# A nanobody against ferrous iron transport protein A

The surface covered by this nanobody lay on ferrous iron transport protein A from Eggerthellaceae, and it took in a group of β-strands and the helical patch beside them.

Target sequence: MVLTTVQSGKDYIIHAVTGEGDTRLHLGSMGFVPGTKLSVVSRLGGNLIVSVKGSRVALDEKLAKCVMV

Starting nanobody (VHH) sequence: EVQLVESGGGLVKPGGSLRLSCAASGFTFSNYSMAWFRQAPGKEREFVSAINDLGRTYYADSVKGRFTISRDNAKNSLYLQMNSLRAEDTAVYYCAAAIQLGESQSIPMMYTYWGQGTLVTVSS

Modelled complex:
Amino acid sequence: MVLTTVQSGKDYIIHAVTGEGDTRLHLGSMGFVPGTKLSVVSRLGGNLIVSVKGSRVALDEKLAKCVMV
Amino acid sequence: EVQLVESGGGLVKPGGSLRLSCAASGFTFSNYSMAWFRQAPGKEREFVSAINDLGRTYYADSVKGRFTISRDNAKNSLYLQMNSLRAEDTAVYYCAAAIQLGESQSIPMMYTYWGQGTLVTVSS
């Protein structure tokens, strides 16, 4: 399921990251790779604050739609 | 512990200038997007300006051409040069920080760390 559709406050495991190679590299450099646990801390529309490896990362909707859990 | 400490606020006459600073500690400053927000009495917090980790700058329409945001990664500091100040610029100014991917610079909820604020009063 796409990260923008998940329940806030629940833990998910990243299954896949989609999109162009440099998009995937950018997300990967911040820890968004298959097997990584994350949770959505808050949201405004499709924009998310996620917790990944103890850090909070703000994702806009475009990039959040590239993360499959 | 993460800290953001604003300074440089004060009383200034219309048309005057002030330079705000924000000293950051407790995180790798160069990896963060940084922003200034402001809140006038009785109003919601308003986006002023942002500068991302690559140095790209963003401004609210109401301040474009008058305010200049900058950062010094060697000093872990964020700056806001405010020129041609007007009464409507009177507010508490907040420094904010986040690791951001994409385009969400103007949204207060998308920022993880906030300073305590510095008061700017523009009055004759």

On the target, the strands supplied Leu44, Asn47, Ile49 and the stretch from Ser55 to Asp60. His26, Leu27, Met30 and Leu63 lay in helices, and Phe32 in a loop. Residues are numbered sequentially along each chain, without an antibody numbering scheme.

All structures and all gains or losses in binding were computed, and none was checked by experiment. Each mutant was built on the best design up to that point, called the reference, and compared with it.

## CDR3 and the target's strands

The first edit, M110L, changed a methionine in the binder's CDR3. Its partners were unknown, because the starting design could not be placed reliably on the target. The mutant was predicted to bind more weakly and was set aside. Its placement was also uncertain, so there were no contacts to explain the difference.

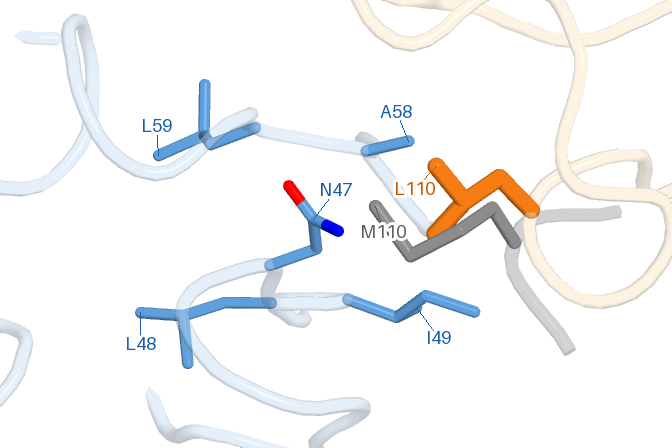
M110L is shown near target Asn47, Ile49, Ala58 and Leu59, with the old side chain in gray, the new one in orange and target residues in blue. These views use one predicted model apiece and draw its polar contacts as dashes; only those that persist from model to model count as bonds in the text.

T112Y put a tyrosine in place of another CDR3 residue with no assignable partners. Predicted affinity increased greatly, and this mutant became the reference. The nanobody now had a well-defined position, with its Tyr112 lying against target Ile49 and Arg56 and hydrogen bonding to the Arg56 backbone. The long aromatic side chain probably reached a foothold that threonine could not.

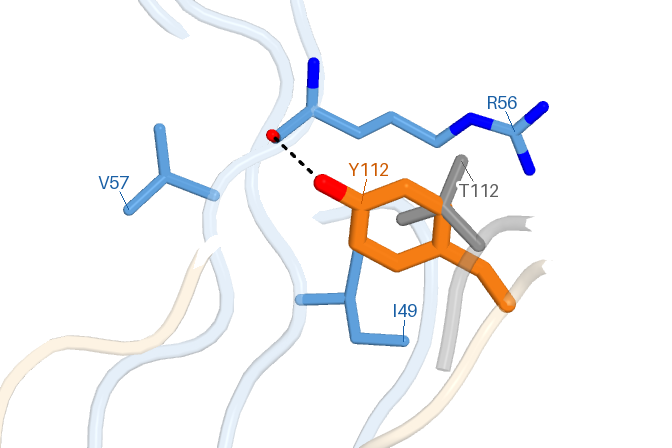
T112Y is shown with target Ile49, Arg56 and Val57.

M110L was then made on this reference, where binder Met110 rested on target Asn47, Ala58 and Leu59. The edit was predicted to weaken binding, so methionine stayed. Leucine kept Asn47 and Ala58 but exchanged Leu59 for Asp60. Binder Ser104 gained hydrogen bonds to target Asp60, while binder Leu101 lost its backbone bond to that residue and binder Met109 left target Ile49. The shorter, branched side chain seemed to have reseated the loop less favorably.

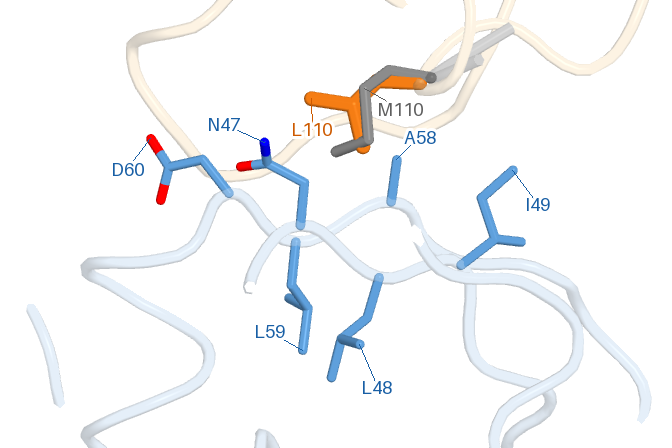
M110L is shown with target Asn47, Ala58, Leu59 and Asp60.

Y112E substituted a glutamate for the ring that touched target Ile49 and Arg56. Predicted binding was far weaker. Glu112 still met Arg56, but it neither reached Ile49 nor made the hydrogen bond to the backbone. Binder Met109 also came away from target Asn47 and Ile49, and binder Met110 from target Leu59. In this version of the loop, the tyrosine apparently helped hold its neighbors against the strands.

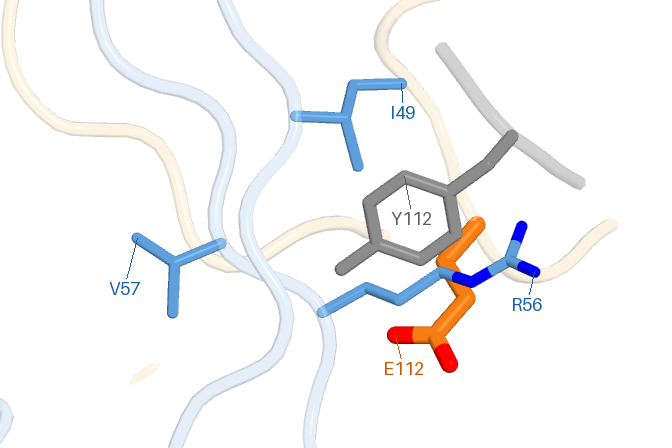
Y112E is shown with target Ile49, Arg56 and Val57.

S104T added a methyl group to a CDR3 serine that only grazed target Asp60. Predicted affinity was essentially unchanged, and serine was retained. Threonine made fuller contact with target Asn47 and Asp60, and binder Met110 picked up target Ile49, but binder Met109 lost target Arg43, Asn47 and Ile49. The gains and losses may simply have cancelled.

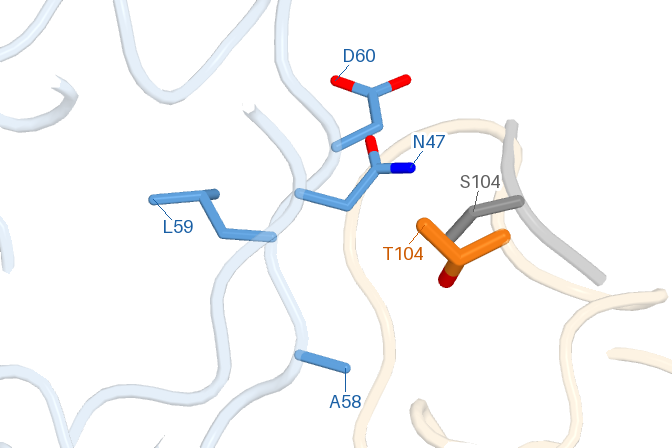
S104T is shown with target Asn47, Ala58, Leu59 and Asp60.

Q100I/M109E/M110L altered three CDR3 residues together. Binder Gln100 had touched target Ala58, Met109 had stretched across target Arg43, Leu44, Asn47 and Ile49, and Met110 had covered target Asn47, Ala58 and Leu59. The mutant was predicted to bind more tightly, and all three edits were carried forward.

Ile100 stayed on target Ala58, Glu109 kept only Leu44, and Leu110 settled against Leu44, Asn47 and Ala58. Binder Tyr112 lost target Ile49. Meanwhile the other loops engaged the helical patch: Asn31 of CDR1 and Asp53 of CDR2 both met target Met30, and Asp53 hydrogen bonded to target His26. This wider footprint plausibly explained the gain, although no single edit can be credited. M110L had scored below its reference when made alone, so either its effect depended on its neighbors or they outweighed it.

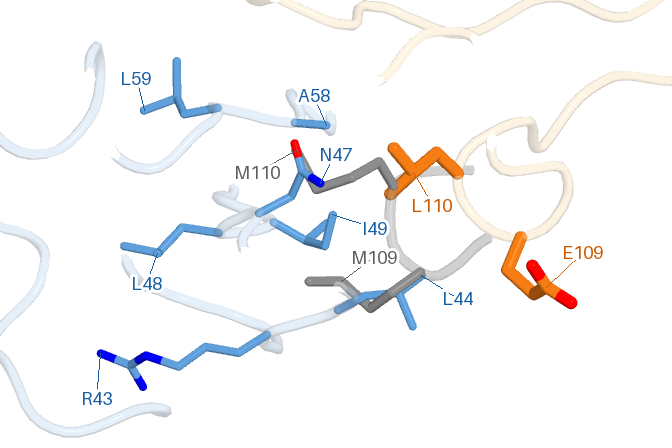
M110L and M109E are shown with target Arg43, Leu44, Asn47, Ile49, Ala58 and Leu59.

## CDR3 between strand and helix

L101Y enlarged a binder leucine that sat among target Met30, Val57 and Leu59, with its main chain hydrogen bonded to those of target Ala58 and Asp60. Predicted affinity decreased sharply. The mutant could no longer be positioned with any confidence, so the tyrosine's contacts were unknown. A reasonable inference is that this nonpolar recess could not take a larger ring with a polar tip, and that a misfit here also endangered the backbone pairing.

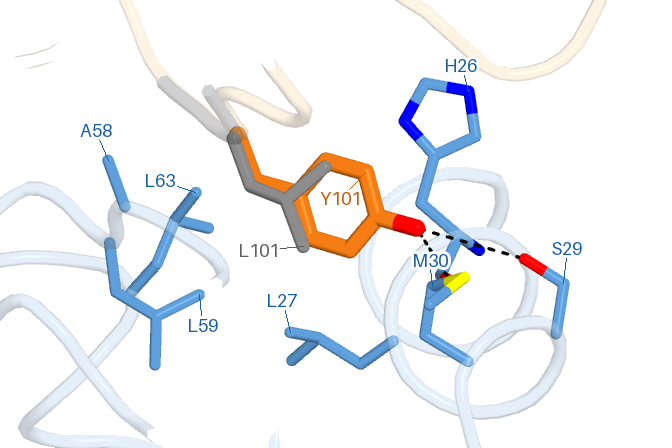
L101Y is shown with target His26, Leu27, Met30, Ala58, Leu59 and Leu63.

L110I swapped in an isomer of the binder leucine lying on target Leu44, Asn47 and Ala58. This mutant scored far below the reference. Isoleucine held on to Asn47 and Ala58 but lost Leu44, and new contacts from binder Leu101 to target His26 and Phe32 did not compensate. The two side chains are similarly hydrophobic, so shape was the likely cause: isoleucine branches next to the backbone, which changes both its reach and the conformations open to the loop.

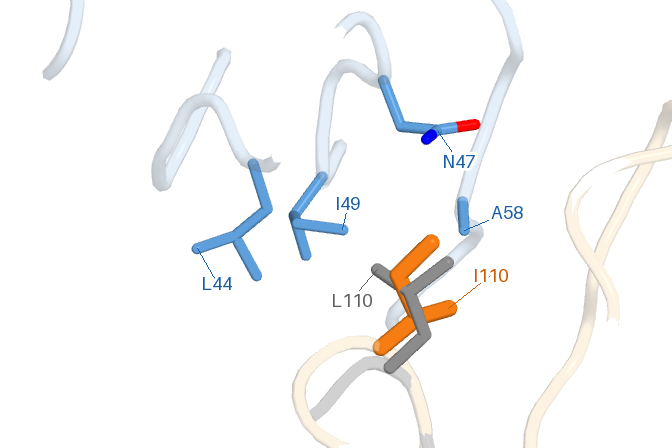
L110I is shown with target Leu44, Asn47, Ile49 and Ala58.

## The base of CDR3 and target Arg56

A98G removed the methyl group from a binder alanine that had no consistent contact with the target. The edit was predicted to weaken binding. Glycine had no steady partner either, but binder Leu110 lost target Leu44, and binder Tyr112 lost its hydrogen bond to the backbone of target Arg56. Because glycine frees the main chain, the alanine may have served the interface indirectly by supporting the shape of CDR3.

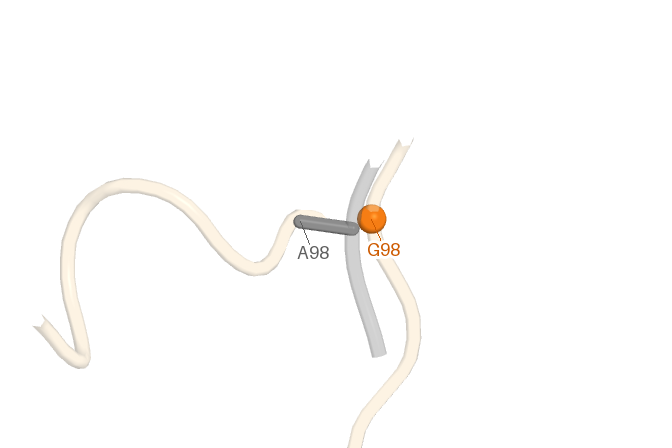
A98G is shown with no target residue near enough to be drawn.

Y112E was next made in the loop carrying Q100I/M109E/M110L. Here the tyrosine leaned on target Arg56 and bonded to its backbone, but no longer touched Ile49. Predicted binding was stronger, and the mutant became the reference. Glu112 remained against Arg56, and the backbone of binder Leu110 gained a hydrogen bond to that arginine.

The same edit had been very costly in the earlier loop. With the Ile49 contact already gone, the ring probably had less to contribute, and removing it may have let the arginine approach the binder's main chain.

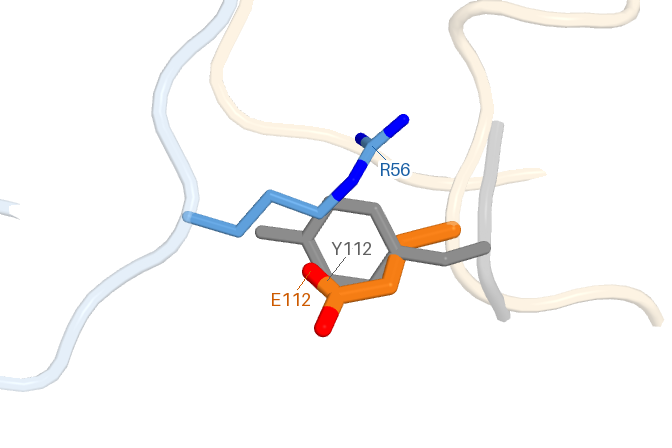
Y112E is shown with target Arg56.

E112Q neutralized the glutamate beside target Arg56 while preserving its length. The mutant scored about level with the reference, so Glu112 was kept. Glutamine lay against the arginine as glutamate had. Although an acid next to an arginine suggests charge attraction, this comparison implied that the negative charge contributed little.

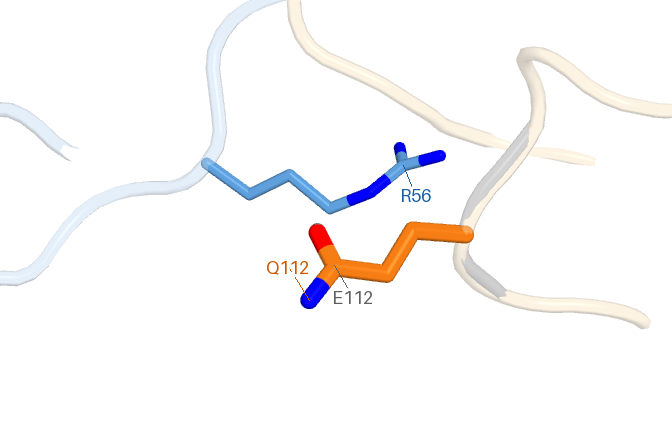
E112Q is shown with target Arg56.

## The helical patch and the flanks of CDR3

D53I put a hydrophobic side chain in place of the CDR2 aspartate that hydrogen bonded to target His26 and touched Met30. The mutant was predicted to bind much more weakly. Ile53 made no lasting contact with the target. Its side chain cannot accept a hydrogen bond from histidine, and it apparently could not exploit the nearby methionine either.

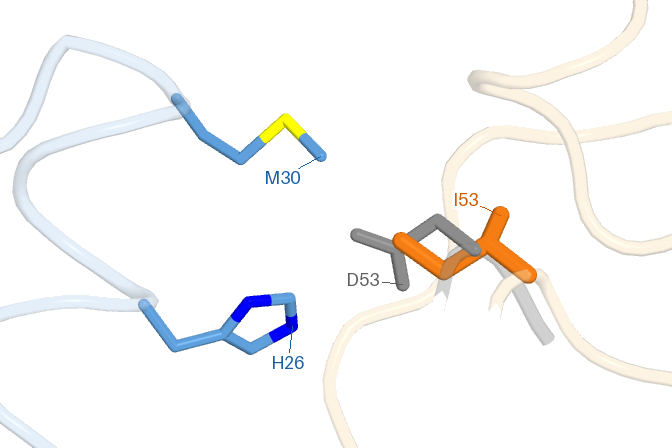
D53I is shown with target His26 and Met30.

In CDR3, I107Y replaced an isoleucine that only brushed target Leu44 and Asn47. Predicted affinity decreased. The tyrosine did settle on Leu44, and binder Leu101 gained target His26, but binder Asp53 lost target Met30. Extra bulk on the strand side may have shifted the nanobody at the expense of CDR2's fit on the helix.

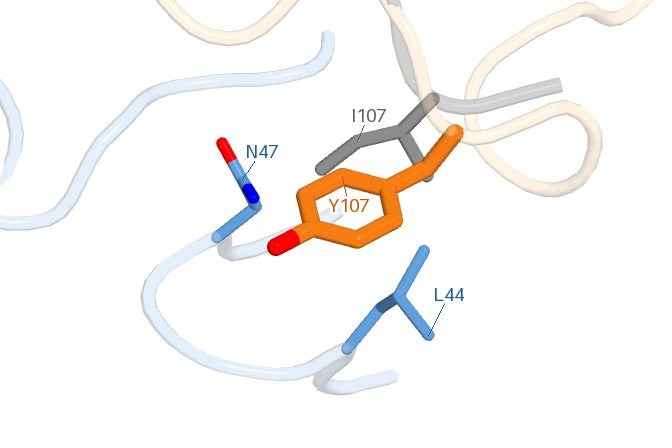
I107Y is shown with target Leu44 and Asn47.

D53W exchanged the binder's aspartate, with its bond to target His26 and its contact with Met30, for a large aromatic residue. This mutant scored below the reference. Tryptophan lay against His26 without the hydrogen bond. Binder Ile99 gained target Met30, and binder Leu101 traded Met30 for His26. Binder Leu54 lost His26, and the backbone of binder Glu103 lost its bond to target Asp60. Keeping some contact with the histidine may explain why tryptophan cost less than isoleucine, but neither reproduced the aspartate's polar interaction.

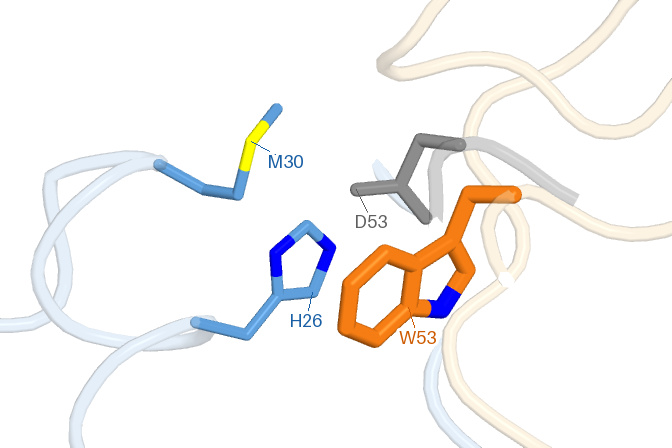
D53W is shown with target His26 and Met30.

I99D/G102R/E103P changed the CDR3 segment running along the target's strand. Binder Ile99 had rested on target Val57 and paired with the backbone of Ala58. Gly102 had lightly touched target Asp60 and Leu63, and the Glu103 backbone had bonded to Asp60. Together the edits were predicted to weaken binding severely, and no dependable placement remained. Aspartate may have put charge against a nonpolar surface, arginine may have crowded the space left by glycine, and proline restricts the backbone and lacks an amide hydrogen. Their separate effects could not be resolved.

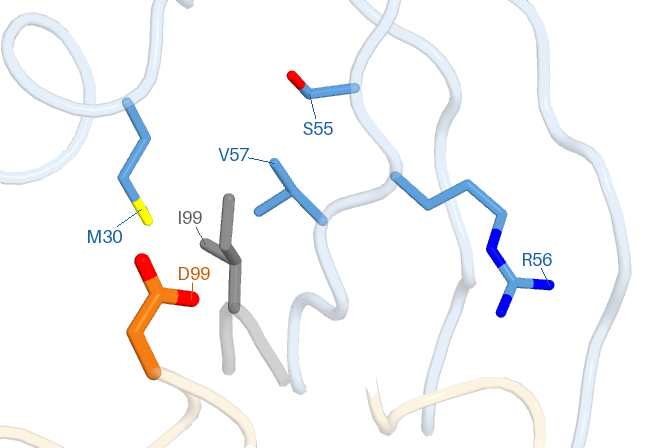
I99D is shown with target Met30, Ser55, Arg56 and Val57.

L54V shortened the CDR2 leucine that leaned on target His26. Predicted binding was weaker, and leucine stayed. Valine only skimmed the histidine, which suggested that leucine's extra carbon was needed to span the gap.

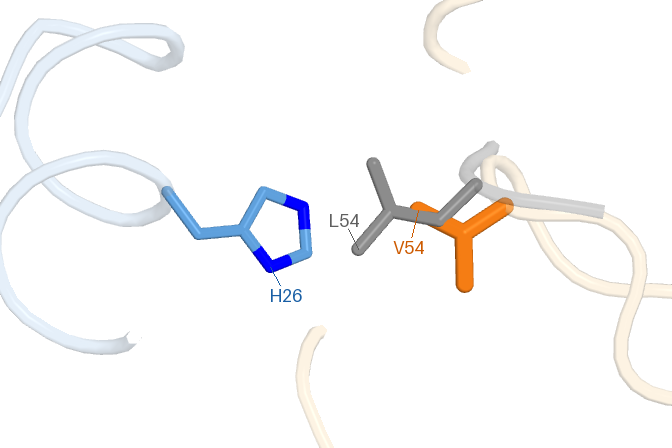
L54V is shown with target His26.

## The interface as a whole

The best design overall was the reference established by the second Y112E mutant. It differed from the start by Q100I/M109E/M110L/T112E, was predicted to bind far more tightly, and had a confidently modelled interface.

Its sequence: EVQLVESGGGLVKPGGSLRLSCAASGFTFSNYSMAWFRQAPGKEREFVSAINDLGRTYYADSVKGRFTISRDNAKNSLYLQMNSLRAEDTAVYYCAAAIILGESQSIPELYEYWGQGTLVTVSS

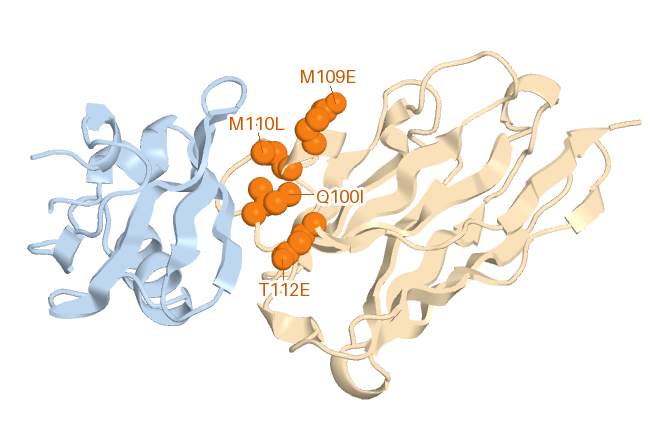
The whole complex is shown with the target in pale blue, the binder in pale orange and the side chains that differ from the start as orange spheres.

The predictions favored a binder whose CDR3 backbone, at positions 99, 101 and 103, hydrogen bonded to target Ala58 and Asp60, with aliphatic side chains around that pairing. Binder Ile99 covered target Val57 and Ile100 covered Ala58, though neither position was varied alone. Binder Leu101 fitted among target Met30, Phe32, Val57 and Leu59, and binder Leu110 had the shape to reach target Leu44 and Asn47. On the helical side, the preference was for a small hydrogen-bonding residue, binder Asp53, at target His26, with a full-length leucine at binder position 54 and binder Asn31 on target Met30.

Other binder positions allowed some choice. Serine and threonine scored alike at 104 in the loop where they were compared. Position 112, facing target Arg56, favored tyrosine while the ring also reached Ile49, but glutamate or glutamine after the loop had changed. The predictions argued against tyrosine at 101 or 107, β-branched replacements for the leucines at 54 and 110, hydrophobic residues at 53, glycine at 98, and the combination of new charges and proline in the segment paired with the target's strand.